Antibody mutations against ribosomal protein L17

The starting design was an antibody Fv modelled against the 50S ribosomal protein L17 from Pseudomonadota. All structures and binding effects described here were computed, and none was measured.

Target: MRHGHRGRKFGRKRSQRKALLTGLASSLVRYEQIRTTLAKAKDIRPIVEKLVTVGKKGDLAATRRAFSILRDNELVKKLSILGDRYKTRHGGYTRIMKAGFRYGDMAPMAIIEFIDRDPNAKPKKPAEATDSGADEATTKSVEAAAS

Starting design: VH: QVQLQQSDAELVKPGASVKISCKASGYDDTGYTIHWVKQKPEQGLEWIGYIDMGKGNTKYNEKFKGKATLTADKSSSTAYMQLNSLTSEDSAVYFCKMSAFGYWGQGTTLTVSS VL: DIVMTQSQKFMSTSLGNRVSVTCKASQNVGISVAWFQQKPGQSPKTLIYSASVRHSGVPDRFTGSGSGTDFTLTINNVQSEDLAEYFCQQKSSIPFTFGGGTKLEIK

Here is the predicted structure of the unmutated complex.
Amino acid sequence: MRHGHRGRKFGRKRSQRKALLTGLASSLVRYEQIRTTLAKAKDIRPIVEKLVTVGKKGDLAATRRAFSILRDNELVKKLSILGDRYKTRHGGYTRIMKAGFRYGDMAPMAIIEFIDRDPNAKPKKPAEATDSGADEATTKSVEAAAS
Amino acid sequence: QVQLQQSDAELVKPGASVKISCKASGYDDTGYTIHWVKQKPEQGLEWIGYIDMGKGNTKYNEKFKGKATLTADKSSSTAYMQLNSLTSEDSAVYFCKMSAFGYWGQGTTLTVSS
Amino acid sequence: DIVMTQSQKFMSTSLGNRVSVTCKASQNVGISVAWFQQKPGQSPKTLIYSASVRHSGVPDRFTGSGSGTDFTLTINNVQSEDLAEYFCQQKSSIPFTFGGGTKLEIK
């Protein structure tokens, strides 16, 4: 029924933390703006900006590298579009803005977004991607908010 | 709904300067660039330059260096383009646009009279 | 500077037809091409960016294609509201130059 490792958190193991950060990076690439903790925003910024730089190059090796990280052909195609958007920039494709504190644990929150983001990249109703791209507390907070 | 509202048409004398404004609304921060474009009926469209609304960084078309100066007031979400030493060749419609997406201002007609 | 050439200055068609507007770059610009529509007396409107990506709200009947030096905007099932001038622009290198425009007339 329960596994012997109750209480294991994301970020505690290297592989779980990497999967969390990869999920957040994928959401940022897809929706061009996400809300998460300030710490997570700072962690994914270099990952995402490197992915955009890879998208600028567009060679086969770069494409394979991007796919190994994102595991999604649609997102790899999106990286080439983002690479095209920032073709004349050298880094600085994203910004982080402080966004108050999360209810419950007072974690500092942030918005991370692309410069010149497409405001229509997000669904009309912000929903699943924000939840799936947020921290583990967002999933628990949905349960807790019901209490 | 993203909207770019430009300042009214200008009629000016040769040698004067003019400052055209472009106010953005419906975009929820200053993480964008504003591009400026010149349109003359017989000569089509020319890209003038852009300004990053957050940091104030600019890039210019070499043809417009010294002619155009791009500035921004991020507290009012307003970009400005100043045109100096006006001649009849500067008579045109000037557009601002937000980045690569389809948000264009309505245009500002500049007439530099004889 | 990269020269963007739209060889057809005027095109005429009928409602429901398919029309293709072409644009040729003087050097390789990859996919860094956008297409704009400008109706008489109006500001331009972005249709396509990155050669083939439709801007939000643009009807599916507008499609962009090409890479390198040759680019095409295709309008399927032409409608009366498509009476406009169409411009391409490269964004591969500064200055971001425009094509001369193609005016589409509808009989």
């Amino acid at each position: 029924m329960r596994h012997g490792h109750r209480g294991r958190k994301f970020g505690r193991k290297r592989s779980q933390r990497k999967a969390l950060l990869t999920g957040l990076a994928s959401s940022l690439v897809r929706y061009e703006q996400i809300r998460t903790t300030l710490a997570k925003a700072k962690d994914i910024r270099p990952i995402v900006e490197k992915l955009v730089t890879v998208g600028k190059k567009g060679d086969l090796a770069a494409t394979r590298r991007a796919f190994s990280i994102l595991r999604d052909n649609e997102l790899v195609k999106k990286l080439s579009i983002l690479g095209d958007r920032y073709k004349t920039r050298h880094g600085g494709y994203t910004r982080i803005m402080k966004a108050g504190f999360r209810y419950g644990d007072m974690a500092p929150m942030a918005i991370i977004e692309f410069i010149d983001r497409d405001p229509n990249a997000k669904p009309k109703k912000p929903a699943e991607a924000t939840d799936s791209g947020a921290d583990e507390a967002t999933t628990k907070s949905v349960e807790a908010a019901a209490s | 709904q993203v909207q770019l509202q430009q300042s009214d048409a200008e009629l000016v004398k040769p040698g004067a300067s003019v400052k055209i404004s472009c106010k953005a609304s419906g975009y929820d921060d200053t993480g964008y660039t504003i591009h400026w474009v010149k349109q003359k009926p017989e000569q089509g469209l020319e890209w003038i330059g852009y300004i990053d609304m957050g940091k104030g960084n600019t890039k210019y078309n070499e043809k417009f260096k010294g002619k155009a100066t791009l500035t921004a007031d991020k507290s009012s979400s307003t970009a400005y383009m100043q045109l100096n030493s006006l001649t009849s060749e500067d008579s045109a419609v000037y557009f601002c646009k937000m980045s690569a997406f389809g948000y264009w201002g309505q245009g500002t007609t500049l007439t530099v009279s004889s | 500077d990269i020269v963007m050439t739209q060889s057809q200055k005027f095109m005429s068609t009928s409602l429901g037809n398919r029309v293709s507007v072409t644009c040729k770059a003087s050097q390789n610009v990859g996919i860094s091409v956008a297409w704009f529509q400008q109706k008489p007396g109006q500001s331009p409107k972005t249709l396509i960016y990155s050669a083939s990506v439709r801007h939000s709200g643009v009807p599916d009947r507008f499609t962009g294609s090409g890479s390198g030096t040759d680019f095409t905007l295709t309008i399927n099932n032409v409608q009366s509201e498509d009476l406009a001038e169409y411009f391409c622009q490269q964004k591969s290198s500064i200055p971001f130059t425009f094509g001369g425009g193609t005016k589409l007339e509808i009989k």

Numbering is sequential along each chain. Antibody residues are labelled heavy or light; all others belong to the target.

The heavy chain lay along the target loop from Ile115 to Asn120. In CDR-H1, heavy Gly31 and Thr33 hydrogen-bonded to target Asp116, and heavy Asp28 paired with target Arg117. The light chain faced a neighbouring helix, where light Ser32 and Ser50 hydrogen-bonded to target Asp84. This Fv served as the first working design, against which mutations were judged.

Round 1. Heavy Phe101Ser with light Ile31Val was predicted to weaken binding. The heavy CDR-H3 phenylalanine had rested against target Arg85, Arg117 and Asp118, whereas serine only grazed Asp116. Light Val31 met target Ser80 instead of Asp84, and the pose shifted. Lost packing may explain the result, and both mutations were dropped.

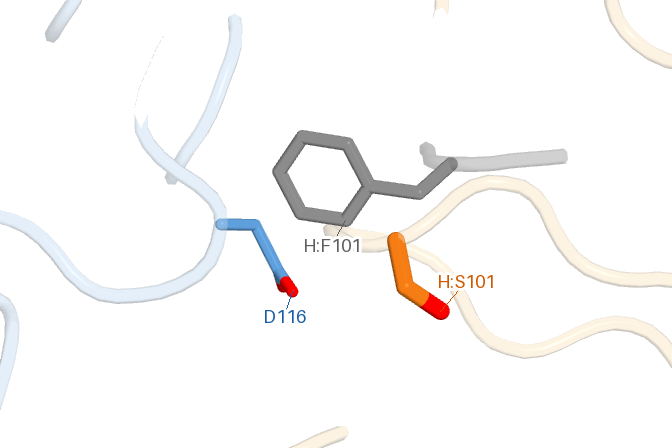
Heavy Phe101Ser near target Asp116, with the old side chain gray, the new one orange and the target blue. Each close-up shows one of several predicted models, with close polar atoms joined by dashes; only those that persist from model to model count as bonds in the text.

Round 2. For heavy Gly31His with light Ser50Tyr, the prediction was much weaker binding. No reliable pose emerged, so new contacts could not be read. Both original residues were small and hydrogen-bonded directly to a target aspartate, suggesting that a ring crowded one or both sites. Neither mutation was kept.

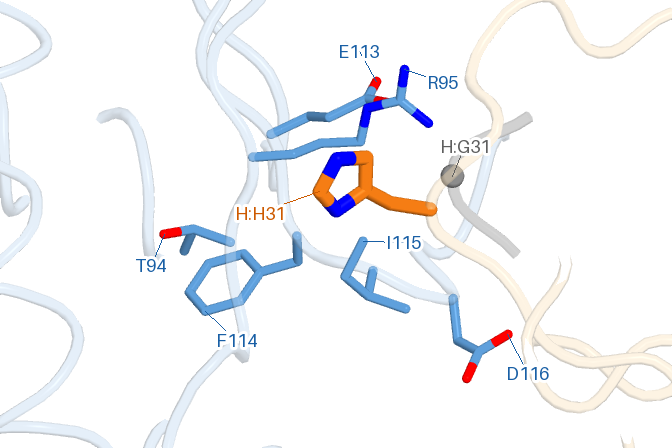
Heavy Gly31His laid onto the earlier pose, among target Arg95, Glu113, Ile115 and Asp116.

Round 3. Heavy Gly31Asn and light Ser50Phe were predicted to weaken binding greatly. Again the complex had no dependable pose. Asparagine is smaller than histidine, but phenylalanine remained bulky and could not replace the light serine's hydrogen bond to target Asp84. The working design stayed unchanged.

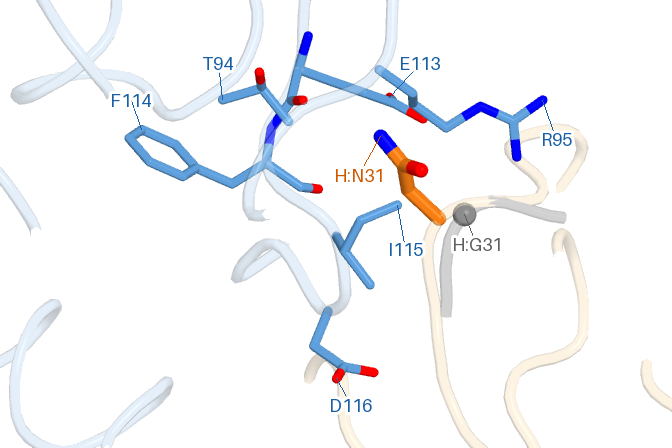
Heavy Gly31Asn laid onto the earlier pose, near target Arg95, Ile115 and Asp116.

Round 4. Predicted binding weakened with heavy Ser99Asp and heavy Phe101His. In a different pose, heavy His101 hydrogen-bonded to the backbone of target Asp116, but the phenylalanine's packing partners were lost. Heavy Ser99 had lain against Asp116, while its replacement found no stable contact, possibly through repulsion between carboxylates. The pair was discarded.

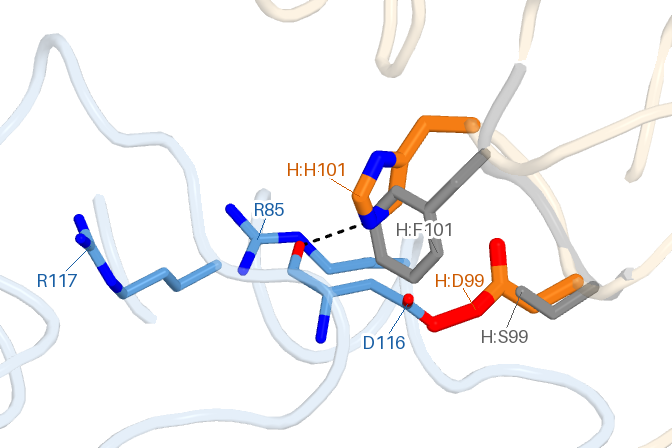
Heavy Phe101His and Ser99Asp with target Arg85, Asp116 and Arg117.

Round 5. Heavy Asp28Ser with heavy Ser99Ala left predicted binding essentially unchanged. Heavy Ser28 gave up the salt bridge to target Arg117 but also removed a negative charge near Glu113, and these effects may have cancelled. Heavy Ala99 preserved the packing on target Asp116. Neither was carried forward.

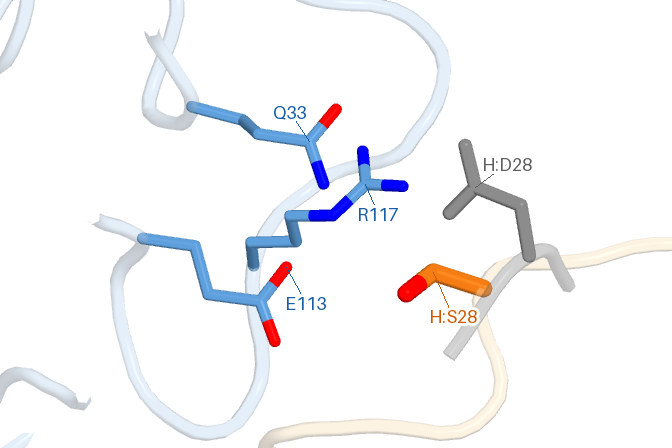
Heavy Asp28Ser beside target Gln33, Glu113 and Arg117.

Round 6. Together, heavy Gly31Ala, heavy Tyr50Gln and light Ile94Thr were predicted to strengthen binding. Heavy Ala31 retained the backbone hydrogen bond to target Asp116 and added packing against Arg95 and Ile115, as though its methyl filled a small gap. The other two positions had no lasting target contact before or after, although heavy Lys59 gained a hydrogen bond to the backbone of target Thr88. The credit could not be divided, and all three entered the working design.

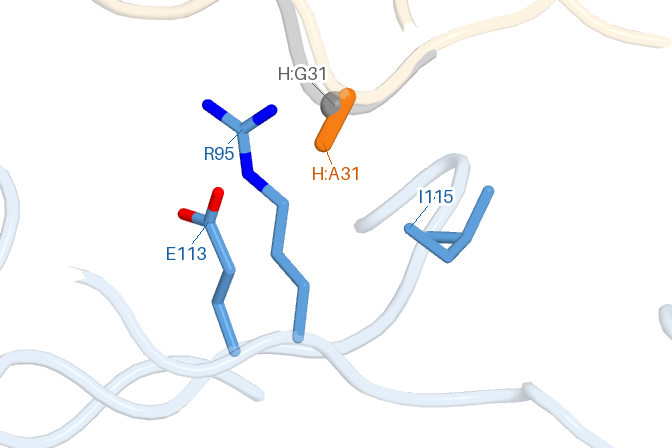
Heavy Gly31Ala with target Arg95, Glu113 and Ile115.

Round 7. Heavy Thr33Val with light Gly30Leu weakened binding in the prediction. Valine resembles threonine in shape but lacks its hydroxyl, so heavy Val33 kept the backbone hydrogen bond to target Asp116 and lost the side-chain one. Light Leu30, at a previously noncontacting position, merely brushed target Lys87. The missing hydroxyl was a plausible cause, and both mutations were set aside.

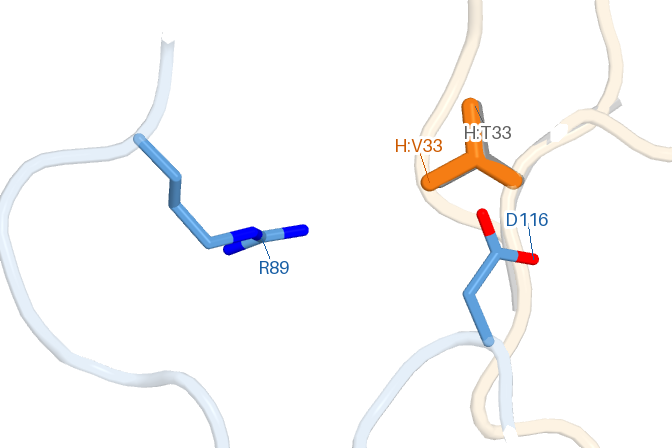
Heavy Thr33Val near target Arg89 and Asp116.

Round 8. Weaker binding was predicted for heavy Ser99Tyr with light Tyr49Lys. Heavy Tyr99 exchanged packing on target Asp116 for packing and a backbone hydrogen bond at Arg85. In the framework, light Lys49 kept a faint contact with target Asp118 and lost one with Ile81. These contacts did not readily explain the outcome, and the pair was not adopted.

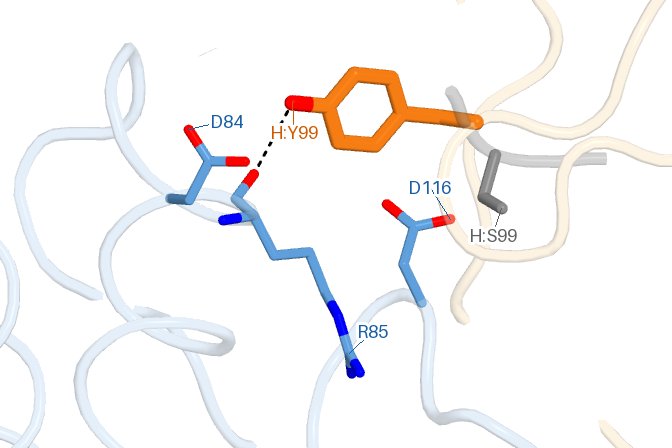
Heavy Ser99Tyr with target Asp84, Arg85 and Asp116.

Round 9. Heavy Asp29Ala and light Ser93Leu made little difference to predicted binding. Heavy Asp29 had paired with target Arg117 while sitting near the like-charged Glu113, and alanine removed both interactions. Heavy Asp28 switched its salt bridge from target Arg117 to Arg95, suggesting an adaptable charged patch. Light Leu93 lost a marginal contact with target Thr88. The working design stood.

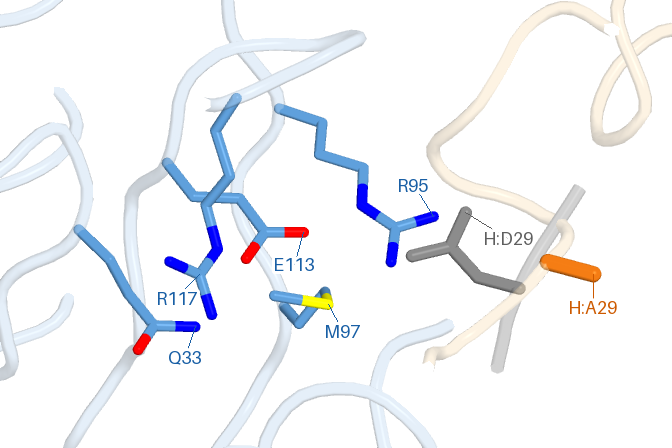
Heavy Asp29Ala near target Arg95, Glu113 and Arg117.

Round 10. Heavy Asp52Tyr with heavy Phe101Pro was predicted to strengthen binding. In CDR-H2, a salt bridge to target Arg89 gave way to tyrosine packing on the hydrophobic Ile115. Heavy Pro101 lost the contact with target Arg85 and made no consistent new one as the pose shifted. Proline may have constrained the loop in a way serine and histidine could not, or the tyrosine may have outweighed a loss. Both were carried forward.

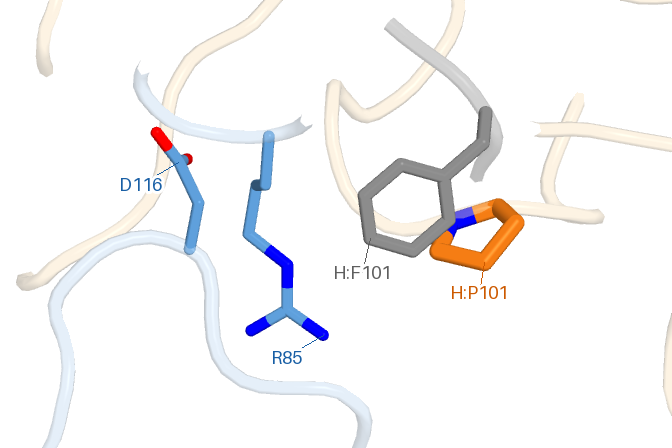
Heavy Phe101Pro near target Arg85 and Asp116.

Round 11. Predicted binding fell sharply with heavy Ala31Leu and light Ser32Val. Heavy Leu31 kept its backbone bond to target Asp116 but packed on Arg95 and Glu113 instead of Arg95 and Ile115, in a shifted pose. Light Val32 touched target Asp84 but could not hydrogen-bond to it. Crowding, the lost hydroxyl or both could have been responsible. Neither mutation was retained.

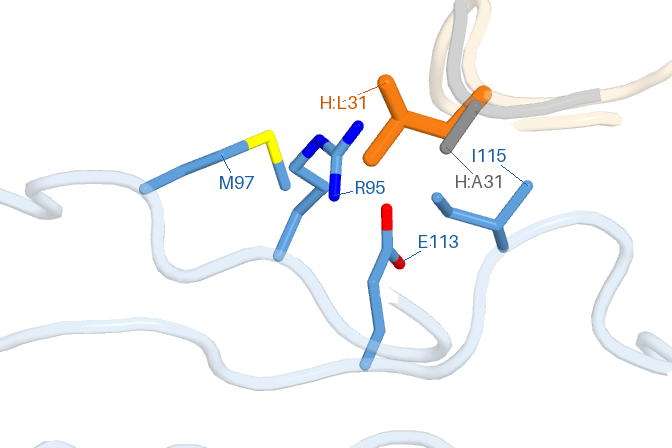
Heavy Ala31Leu among target Arg95, Met97, Glu113 and Ile115.

Round 12. With heavy Ala100His and light Lys91His, the model predicted stronger binding. Both original CDR3 residues had only skimmed the target. After a shift in pose, heavy His100 hydrogen-bonded to target Arg85 and packed on Arg85 and Asp118, while light His91 hydrogen-bonded to and packed on target Asp84. Histidine offers a flat ring with polar nitrogens, which probably suited this charged surface. Both joined the working design.

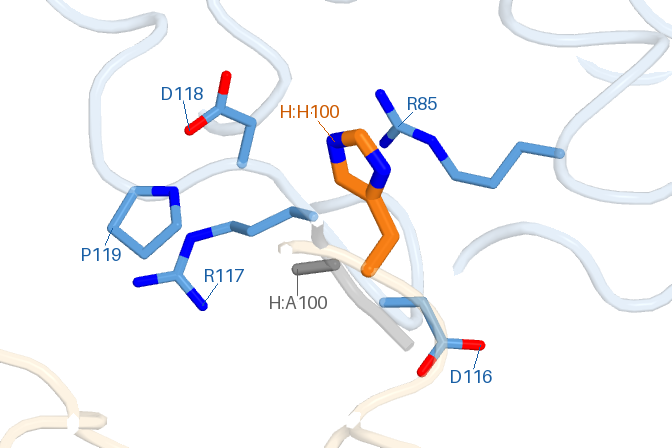
Heavy Ala100His with target Arg85, Asp116, Arg117, Asp118 and Pro119.

Round 13. Light Ser50Lys with light Phe96Leu was predicted to weaken binding severely. No trustworthy pose was found. Lysine might have complemented target Asp84 in charge, but like the earlier aromatics it was probably too large for the serine's place. The mutations also removed the light phenylalanine ring that had rested on target Thr88, and both were discarded.

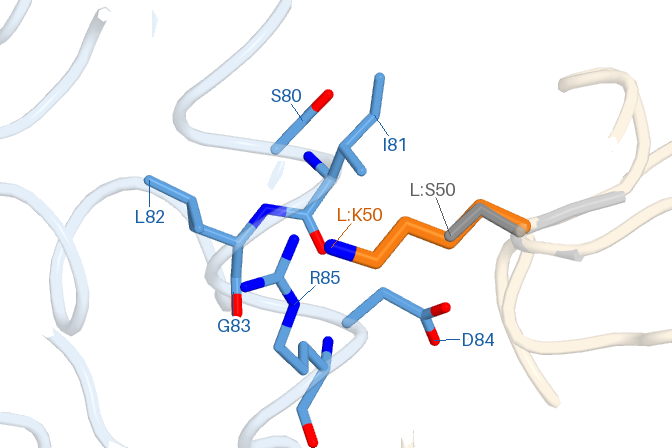
Light Ser50Lys laid onto the earlier pose, beside target Ser80, Ile81, Asp84 and Arg85.

Round 14. Heavy Tyr32Thr, Tyr52Phe and Ser99Pro gave a large predicted loss of binding. Heavy Thr32 turned a slight contact with target Asp116 into a hydrogen bond, but heavy Phe52 left Ile115 and only grazed Arg89, and heavy Pro99 lost its faint contact with Asp116. Heavy Ala31 also lost its backbone bond, and heavy Asp28 and Asp29 their salt bridges to target Arg117. One new bond apparently could not offset this disruption of CDR-H1, and none of the three was kept.

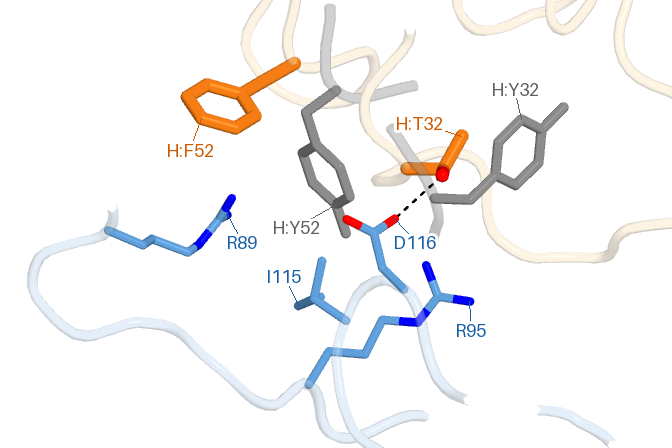
Heavy Tyr52Phe and Tyr32Thr with target Arg89, Arg95, Ile115 and Asp116.

Round 15. Much weaker binding was predicted for heavy Ser99Arg, light Ser32Asp and light Ser50Ile. The complex could not be placed with confidence. Both light serines had hydrogen-bonded to target Asp84, which would be expected to repel aspartate and gain no such bond from isoleucine. Arginine also added bulk where heavy Ser99 had just reached target Asp116. All three were dropped.

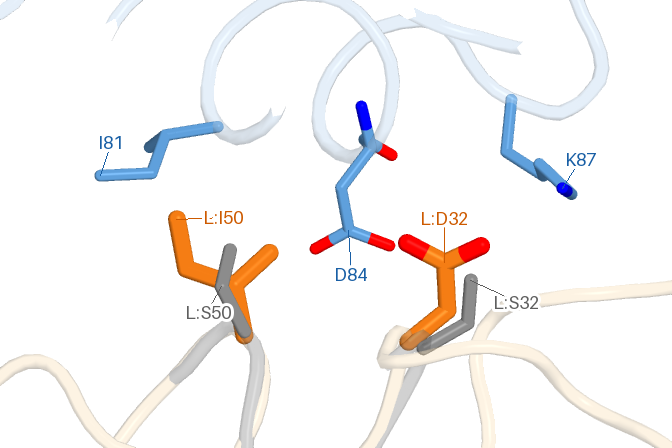
Light Ser32Asp and Ser50Ile laid onto the earlier pose, near target Ile81, Asp84 and Lys87.

The best design overall came from round 12 and was predicted to bind far more strongly than the start, with a confidently modelled interface. It carried heavy Gly31Ala, Tyr50Gln, Asp52Tyr, Ala100His and Phe101Pro, plus light Lys91His and Ile94Thr.

Final design: VH: QVQLQQSDAELVKPGASVKISCKASGYDDTAYTIHWVKQKPEQGLEWIGQIYMGKGNTKYNEKFKGKATLTADKSSSTAYMQLNSLTSEDSAVYFCKMSHPGYWGQGTTLTVSS VL: DIVMTQSQKFMSTSLGNRVSVTCKASQNVGISVAWFQQKPGQSPKTLIYSASVRHSGVPDRFTGSGSGTDFTLTINNVQSEDLAEYFCQQHSSTPFTFGGGTKLEIK

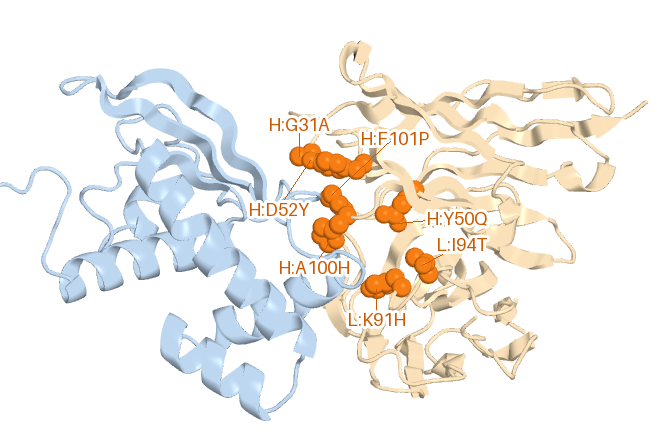
The final complex, with the target pale blue, the antibody pale orange and side chains differing from the start as orange spheres.

Because mutations were always combined, the preferences at single positions remain inferences. The predictions favored a binder that held two target aspartates with hydrogen bonds. Asp84 was best met by small hydroxyls at light 32 and 50, together with histidine at light 91. Asp116 was best met by threonine at heavy 33 and the backbone of heavy 31, where alanine fitted.

Around these anchors, the models favored tyrosine at heavy 52 against target Ile115, histidine at heavy 100 against Arg85 and Asp118, and proline at heavy 101, which lay on Pro119 in the final complex. The salt bridges from heavy Asp28 and Asp29 mattered less, as either residue could be replaced with little predicted effect. The predictions argued against anything larger than serine at light 50, anything larger than alanine at heavy 31, bulky, charged or proline residues at heavy 99, and losing the hydroxyls that faced the two target aspartates.